# Mutating an antibody Fv against a Pedobacter Arm DNA-binding domain-containing protein

The starting design was an antibody Fv set against an Arm DNA-binding domain-containing protein from Pedobacter. All structures and effects described here came from a structural model and remain unverified predictions. Residues are numbered sequentially along each chain, not by an antibody convention.

Target sequence: MKKHCKLSILFWLWKAKAAKDGKAPIYARLTIDNENVEMSTGRKVLPEFWDNNSKTVKEKGVEGKKTNSHLRDMTVDSERLYTVLQSRYDQIDPGLLKMLYKNPFDQKLKLQWKKKFYPR

Starting design: VH: EVQLVESGGGLVRPGRSLRLSCTVSGFIFDLSAMSWVRQAPGKGLEWISFIRSELYGYTKEYAASVKGRFTISRDDSKNIAYLQMNSLKTEDTAVYYCTRGAFGFGASVFNLYFFVWGQGTTVTVSS VL: DIQMTQSPSSLSASVGDRVTITCRTSQDVYGFLAWYQQKPGKAPKLLIFDADELQTGVPSRFSGSGSGTVFTLTISSLQPEDFAAYYCQQSDDYPLTFGQGTRLEIK

Modelled complex:
């Protein structure tokens, strides 16, 4: 048994995708064993309110608190899903994690993931 | 291939009960939230209920229009979701769709989109 | 409850046209919005989630944009198979709610 690769979750601000109101979307990068995938958080923030050291929104109002709570929820949910998948599979790549988090019906990606890490 | 197949619809008089079933194949059912969405004839879509996975305690949510009358449940060993509909009214007449949402449900609804839909089962409530 | 208002309620357009459908929400839903297509007699099909993410298998002529309270679905070059109803749906708060729908008819 076993695989001790940890899941790393990094939030980052995609400044190049800033909307007309100046808010840029926050994305999550999931990393397992030197592979990564990115997924939308659904949250946007003005770059001046993004704390790149803590990877959180430094605005203390209701919107900033809701955004930080959402990022924490995504972290907890992703870690829970990873723990369950580790009990069922020997190796997990981040693509499978994103697929199940966002779109768990993609059977072909699951099979491709299995072939990639467990060829015959 | 992913399939959701609803069954149990039919014609029924007001006040009676029906149980809808949604049989699911082709994905990891026990990690998914399951939902029911209905569409009355000529009308738009109305979310009715969802049930979270066992990892989230099988917690349930209901639309106000059905709360107290409808009960959602699931049997993970059989890959079936159910909707028990009691005290049916004429306004419950609709096509009922079973849908699958994402994993990832902390306490909030975030990312609860309906990625895959069944073909629907028709419920008609009339005298 | 979060009210979802689509505009227009219906429109006719020709093959090749650029079509835009708008969804307005009664409160900020951030980026938690999806678009569905429904053809007559069929179940809805997810096109866009998280406001601007294209679902796997959906043609690239479909795109979504917006955040907060105003969102748009754009079809860049209308095809005959795009004749359908389109619905937006918010996933920010219970109850989950849909727009009233937009019927797209091909001239």
């Amino acid at each position: 048994m076993k695989k001790h690769c940890k899941l790393s979750i990094l939030f980052w601000l995609w400044k190049a995708k800033a909307a007309k109101d100046g808010k840029a979307p926050i994305y999550a990068r999931l990393t397992i064993d030197n592979e990564n995938v990115e997924m939308s958080t659904g949250r946007k923030v003005l770059p001046e309110f993004w704390d790149n050291n803590s990877k959180t929104v430094k605005e203390k109002g209701v919107e900033g608190k809701k955004t930080n709570s959402h990022l924490r929820d995504m972290t907890v949910d992703s870690e829970r899903l990873y723990t369950v998948l580790q009990s069922r599979y020997d190796q997990i790549d981040p693509g499978l994690l994103k697929m199940l988090y966002k779109n768990p019906f993609d059977q072909k990606l699951k099979l491709q993931w299995k072939k990639k890490f467990y060829p015959r | 291939e992913v399939q959701l197949v609803e069954s149990g619809g039919g014609l029924v008089r007001p006040g009676r009960s029906l149980r809808l079933s949604c049989t699911v194949s082709g994905f990891i059912f026990d990690l998914s939230a399951m939902s029911w969405v209905r569409q009355a004839p000529g009308k738009g879509l109305e979310w009715i209920s969802f049930i979270r996975s066992e990892l989230y305690g099988y917690t349930k949510e209901y639309a106000a229009s059905v709360k107290g009358r409808f009960t959602i449940s699931r049997d993970d060993s059989k890959n079936i979701a159910y909707l028990q509909m009691n005290s049916l009214k004429t306004e419950d007449t609709a096509v009922y769709y079973c849908t699958r949402g994402a994993f990832g449900f902390g306490a909030s609804v975030f990312n609860l989109y309906f990625f895959v839909w069944g073909q629907g089962t028709t419920v008609t409530v009339s005298s | 409850d979060i009210q979802m208002t689509q505009s227009p309620s219906s429109l006719s357009a020709s093959v090749g046209d650029r079509v835009t459908i708008t969804c307005r929400t009664s409160q900020d839903v951030y980026g938690f919005l999806a678009w569905y297509q429904q053809k007559p007699g069929k179940a809805p099909k997810l096109l866009i989630f998280d406001a601007d993410e294209l679902q796997t298998g959906v043609p690239s002529r479909f795109s979504g944009s917006g955040s907060g309270t105003v969102f748009t679905l754009t079809i860049s070059s209308l095809q005959p198979e795009d004749f359908a109803a389109y619905y937006c749906q918010q996933s920010d708060d219970y109850p989950l709610t849909f727009g009233q729908g937009t019927r797209l008819e091909i001239k």

Heavy-chain CDR-H3 lay across the target from H70 to F105, while CDR-H1 and CDR-H2 met the helix bearing target D77, R80, V84 and R88. The light-chain loops reached target G42, R43, E63, K66 and K102. This Fv served as the initial working design.

## Light-chain E53K

Light-chain E53, in CDR-L2, rested against target S40. With lysine there, predicted binding was far weaker, and the model could not place the antibody reliably. The charge reversal may have been unfavorable near target K102, which paired with neighboring light-chain D50.

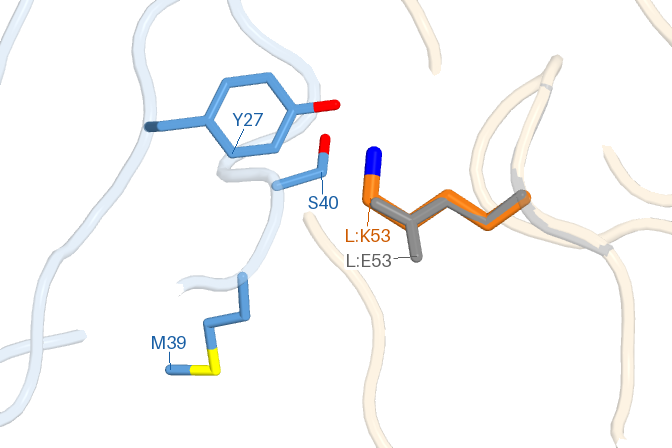
Light-chain E53K, overlaid on the earlier pose near target Y27, M39 and S40, with the old side chain gray, the new one orange and target residues blue. Here and below, any dashes link polar atoms that lie close in one sampled model; the text follows the consensus of the predictions, so the two can differ.

## Heavy-chain F103V, F105Y and F115D; light-chain Y30V

Heavy-chain F103 packed against target L81 and Y101, heavy-chain F105 grazed target D77, and heavy-chain F115 covered target K102, N103 and F105. Light-chain Y30 lay against target R43, E63 and K66. The mutant ranked far lower and had no dependable pose. Losing three well-packed rings probably cost much of the interface, although their shares could not be separated.

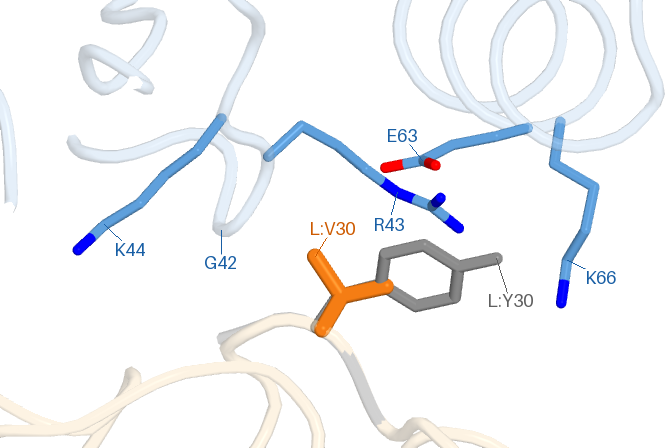
Light-chain Y30V, overlaid on the earlier pose beside target R43, E63 and K66.

## Heavy-chain G101Q and G104R; light-chain Y30R and F32Y

Heavy-chain G101 brushed target P104, and heavy-chain G104 had no steady partner. Light-chain Y30 contacted target R43, E63 and K66, and light-chain F32 met target G42 and H70. This was a much poorer predicted binder, with no trustworthy placement. Large residues replacing glycines may have distorted CDR-H3, or light-chain R30 may have been repelled by the target's basic residues.

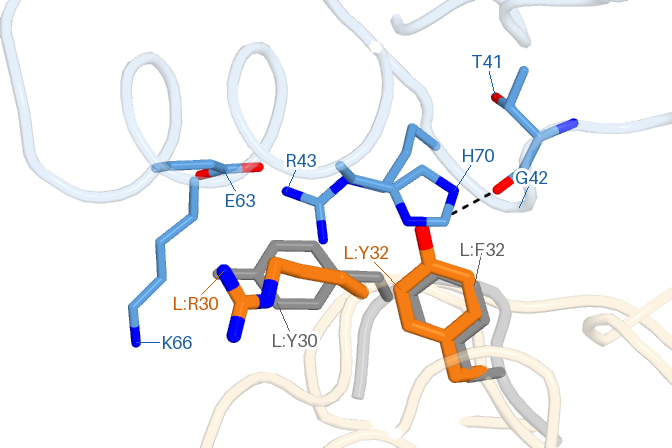
Light-chain Y30R and F32Y near target G42, R43, E63, K66 and H70.

## Heavy-chain R100G and A107L

In CDR-H3, heavy-chain R100 packed against target P104 and F105, while heavy-chain A107 made no lasting contact. The mutant ranked higher and became the working design.

The glycine only grazed target F105, and the leucine just reached target D73. Light-chain T56 gained a hydrogen bond to target D106, while heavy-chain N111 lost one to target K102. Removing the bulky arginine may have let the loop settle, but neither mutation was tested alone.

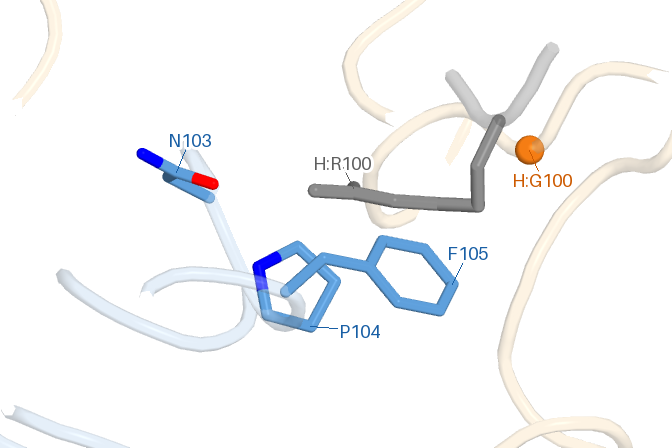
Heavy-chain R100G beside target N103, P104 and F105.

## Heavy-chain F105N

Heavy-chain F105 now lay against target D77 and Y101. Asparagine gave stronger predicted binding and was carried into the working design.

It scarcely touched target D77, but heavy-chain F103 gained packing against target L100 and P104, and the heavy-chain G26 backbone hydrogen-bonded to target K110. The smaller, polar residue probably suited the nearby acid and let the neighboring ring seat more fully.

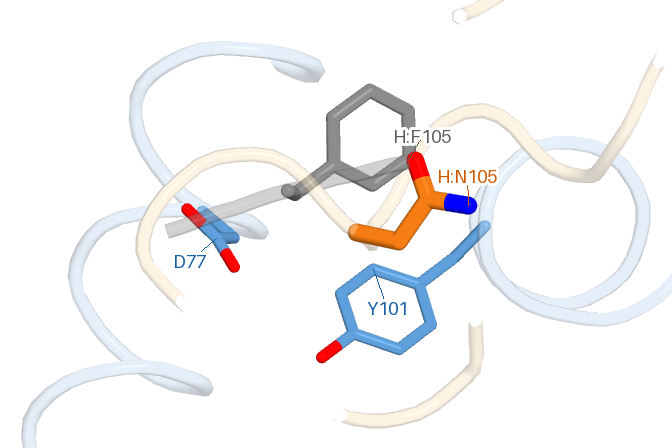
Heavy-chain F105N beside target D77 and Y101.

## Heavy-chain D30I and L107G; light-chain Y30D and D92Y

Heavy-chain D30 formed a salt bridge with target R88, and heavy-chain L107 by now packed along target D73, V76 and D77. Light-chain Y30 hydrogen-bonded to target R43 and E63, while light-chain D92 paired with target R43 and K66. Predicted binding was far weaker, and the pose became uncertain. Removing salt bridges and packing from both chains together probably left too few anchors.

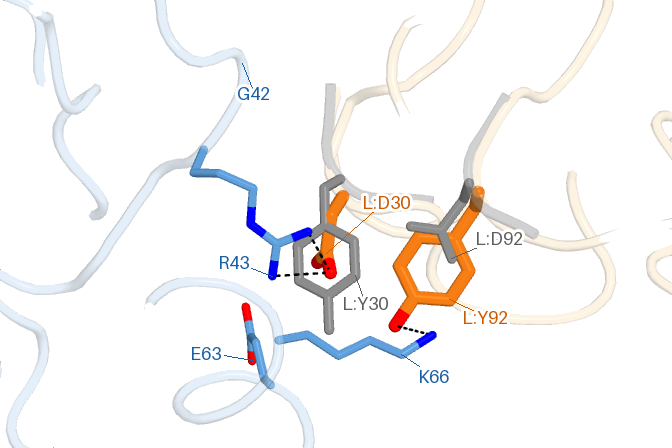
Light-chain Y30D and D92Y near target R43, E63 and K66.

## Heavy-chain G100S and G106A

Heavy-chain G100 and G106 lightly touched target F105 and D77, respectively. The mutant ranked lower. The serine kept its faint contact, and the alanine made a backbone hydrogen bond to target D77. These contacts did not explain the decline, though the loop may have needed glycine's flexibility at one or both positions.

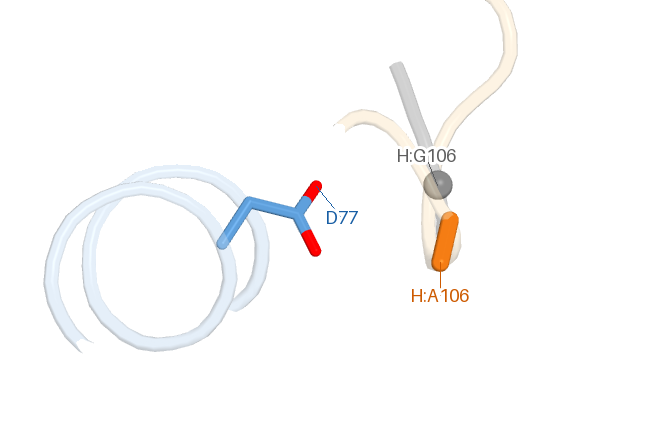
Heavy-chain G106A beside target D77.

## Heavy-chain F27L, D30E and L55Y; light-chain F32W

Heavy-chain F27 packed against target F105, heavy-chain D30 paired with target R88, and heavy-chain L55 skimmed target R80 and V84. Light-chain F32 met target G42, R43 and H70. The combination was a poorer predicted binder.

The glutamate kept the salt bridge, the tyrosine hydrogen-bonded to target R80 and R88, and the tryptophan reached target T41. However, heavy-chain L27 lost target F105, heavy-chain L31 lost target V84, and heavy-chain F103 lost target L100 and P104. The lost packing apparently outweighed the gains.

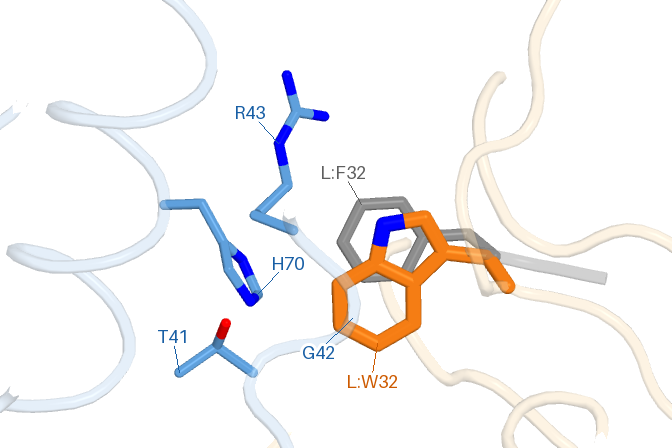
Light-chain F32W among target T41, G42, R43 and H70.

## Heavy-chain L55A and F110R; light-chain E53K and D92Y

Heavy-chain L55 grazed target R80 and V84, and heavy-chain F110 rested on target H70. Light-chain E53 brushed target S40, while light-chain D92 bridged target R43 and K66. Predicted binding was weaker.

The arginine paired with target D73, and the alanine made a backbone hydrogen bond to target R80. The tyrosine only skimmed target K66, and heavy-chain F103 lost target L100 and P104. The missing light-chain salt bridges plausibly contributed. The lysine found no partner, but a pose survived, so light-chain E53K did not invariably dislodge the antibody.

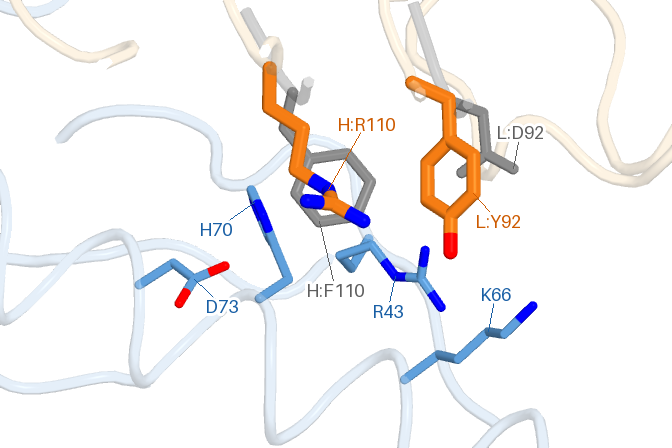
Heavy-chain F110R and light-chain D92Y near target R43, K66, H70 and D73.

## Heavy-chain L55R and Y56R

In CDR-H2, heavy-chain L55 lightly met target R80 and V84, while heavy-chain Y56 hydrogen-bonded to target D77 and packed against R80. The mutant ranked much lower.

Heavy-chain R56 formed salt bridges with target D73 and D77, but heavy-chain R55 sat close to target R80, a like charge. The pose shifted, breaking the salt bridge between heavy-chain D30 and target R88. Repulsion and the pull toward new partners may both have displaced the antibody.

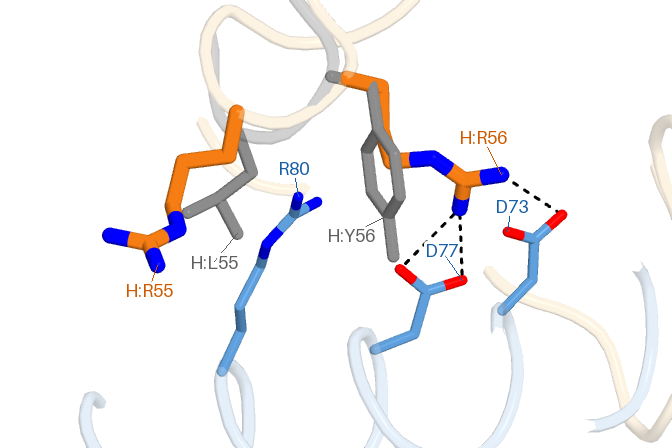
Heavy-chain L55R and Y56R near target D73, D77 and R80, with the earlier binder overlaid on the new pose.

## Heavy-chain F110R

Heavy-chain F110, which packed against target H70, was now mutated alone. Predicted binding was essentially unchanged, and the mutation was not kept. The arginine paired with target D73, while heavy-chain I28 lost target W113 and light-chain Y30 lost its hydrogen bond to target E63. Gains and losses seemed to cancel.

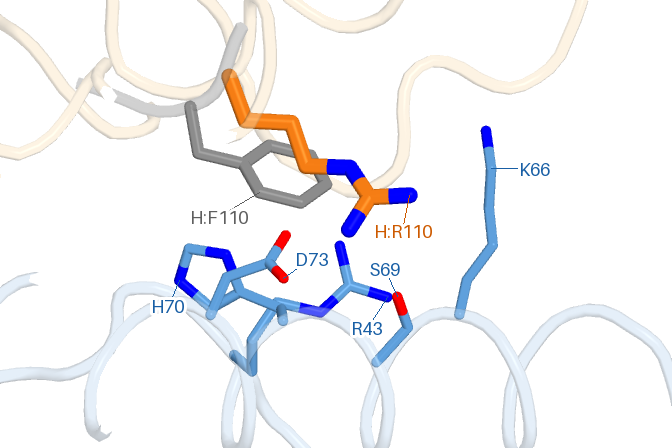
Heavy-chain F110R near target R43, K66, H70 and D73.

## Heavy-chain D30P

Heavy-chain D30, in CDR-H1, formed the salt bridge with target R88. Proline made a far poorer predicted binder. It had no steady contact, and heavy-chain L31 exchanged target V84 for W113. The lost charge pair probably mattered, although proline's rigid backbone may also have reshaped the loop.

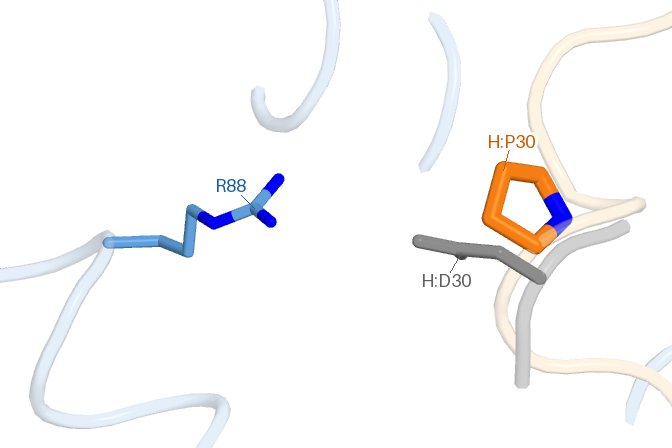
Heavy-chain D30P beside target R88.

## Heavy-chain F27Y, G101A, F103Y and F115V

Heavy-chain F27 and F115 both packed against target F105, with the latter also covering target N103. Heavy-chain G101 grazed target P104 and F105, and heavy-chain F103 nestled among target L81, L100 and P104. The mutant ranked far lower.

Heavy-chain Y27 and A101 kept the old contacts, but the valine lost target N103. Heavy-chain Y103 retained a backbone hydrogen bond to target L100 yet lost its packing. Its hydroxyl may have fitted poorly in that hydrophobic site, though the other mutations could share responsibility.

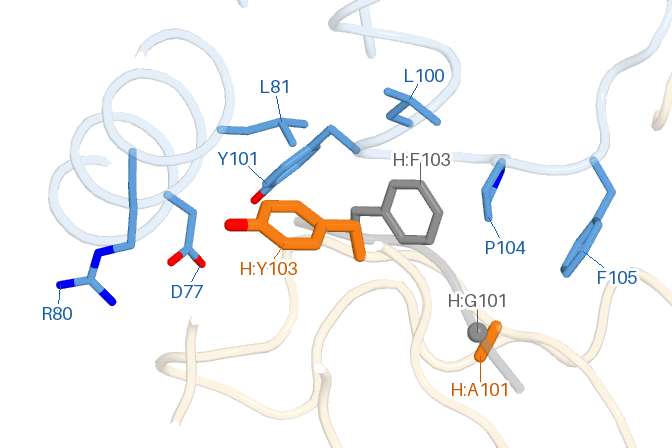
Heavy-chain F103Y and G101A near target L81, L100, Y101, P104 and F105.

## Heavy-chain L107A and F110R

Heavy-chain L107 lay along target D73, V76 and D77, and heavy-chain F110 met target H70. The mutant ranked about level with the working design and was not adopted.

The alanine lost contact, while the arginine packed against target H70. Heavy-chain packing thinned elsewhere, but light-chain D52 gained a salt bridge with target K44. New light-chain contacts may have compensated, suggesting that the leucine was not essential.

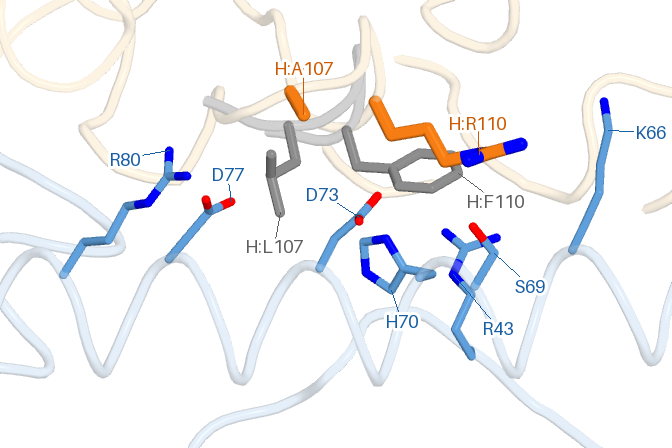
Heavy-chain L107A and F110R near target H70, D73 and D77.

## Heavy-chain L31G, Y56L and G106I; light-chain F32I

Heavy-chain L31 packed against target V84 and R88, heavy-chain Y56 engaged target D77 and R80, and heavy-chain G106 skimmed target D77. Light-chain F32 lay against target G42, R43 and H70. Predicted binding was much weaker, and the model settled on no convincing pose. Likely causes included lost packing and a branched residue crowding CDR-H3.

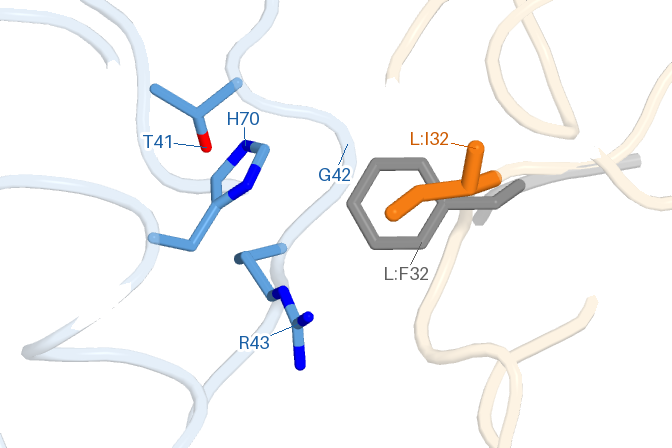
Light-chain F32I near target T41, G42, R43 and H70.

## Heavy-chain F110R; light-chain G31S, E53D and L96A

Heavy-chain F110 rested on target H70, and light-chain G31 shared a backbone hydrogen bond with target G42. Light-chain E53 brushed target S40, while light-chain L96 had no steady target contact. This was a better predicted binder and became the working design.

The arginine packed against target H70, close to the like charge of target R43. The serine only grazed target G42, the aspartate just reached target K102, and the alanine remained out of contact. Nothing here clearly explained the gain. Because heavy-chain F110R alone had been neutral, the light-chain mutations probably contributed.

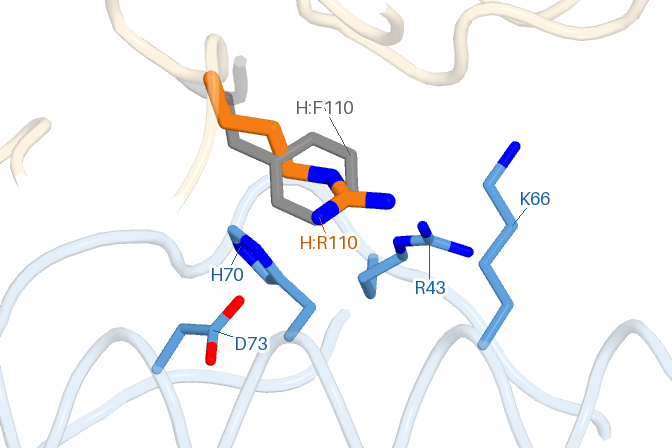
Heavy-chain F110R among target R43, K66, H70 and D73.

## The resulting design

This last working design was the best overall, ranking far above the start with a confidently modelled interface. It carried heavy-chain R100G, F105N, A107L and F110R, and light-chain G31S, E53D and L96A.

Final design: VH: EVQLVESGGGLVRPGRSLRLSCTVSGFIFDLSAMSWVRQAPGKGLEWISFIRSELYGYTKEYAASVKGRFTISRDDSKNIAYLQMNSLKTEDTAVYYCTGGAFGNGLSVRNLYFFVWGQGTTVTVSS VL: DIQMTQSPSSLSASVGDRVTITCRTSQDVYSFLAWYQQKPGKAPKLLIFDADDLQTGVPSRFSGSGSGTVFTLTISSLQPEDFAAYYCQQSDDYPATFGQGTRLEIK

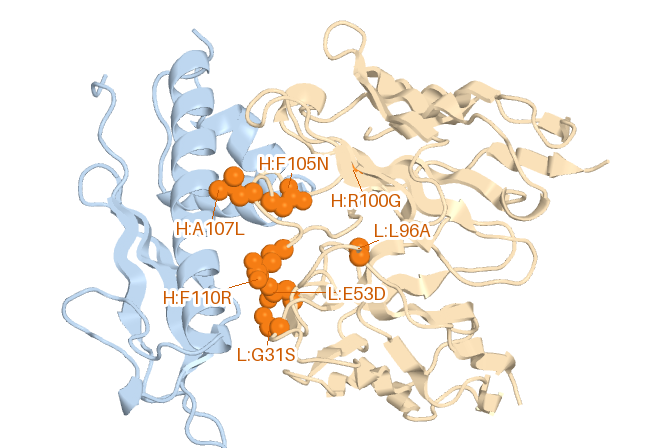
The whole final complex, with the target pale blue, the binder pale orange and side chains that differ from the start as orange spheres.

## What the target wants from a binder

The predictions favored hydrophobic packing in the heavy chain: F103 against target L81, L100 and P104, F27 and F115 around target F105, and L31 against target V84. They also favored a small polar residue at heavy-chain 105 and glycines in CDR-H3, while heavy-chain 107 and 110 tolerated substitution.

Around that core, the preferred designs set acids against basic residues: heavy-chain D30 with target R88, light-chain D50 with target K102, and light-chain D92 with target R43. Heavy-chain Y56 and light-chain Y30 combined packing with hydrogen bonds, and light-chain F32 covered target G42 and H70. Most of these positions were varied only in combination, or not at all, so their individual importance remained uncertain.

The predictions disfavored proline at heavy-chain 30, lysine at light-chain 53, paired arginines at heavy-chain 55 and 56, and combinations that stripped away packed aromatic rings. A new salt bridge or hydrogen bond brought no predicted benefit when the surrounding packing was lost to make it.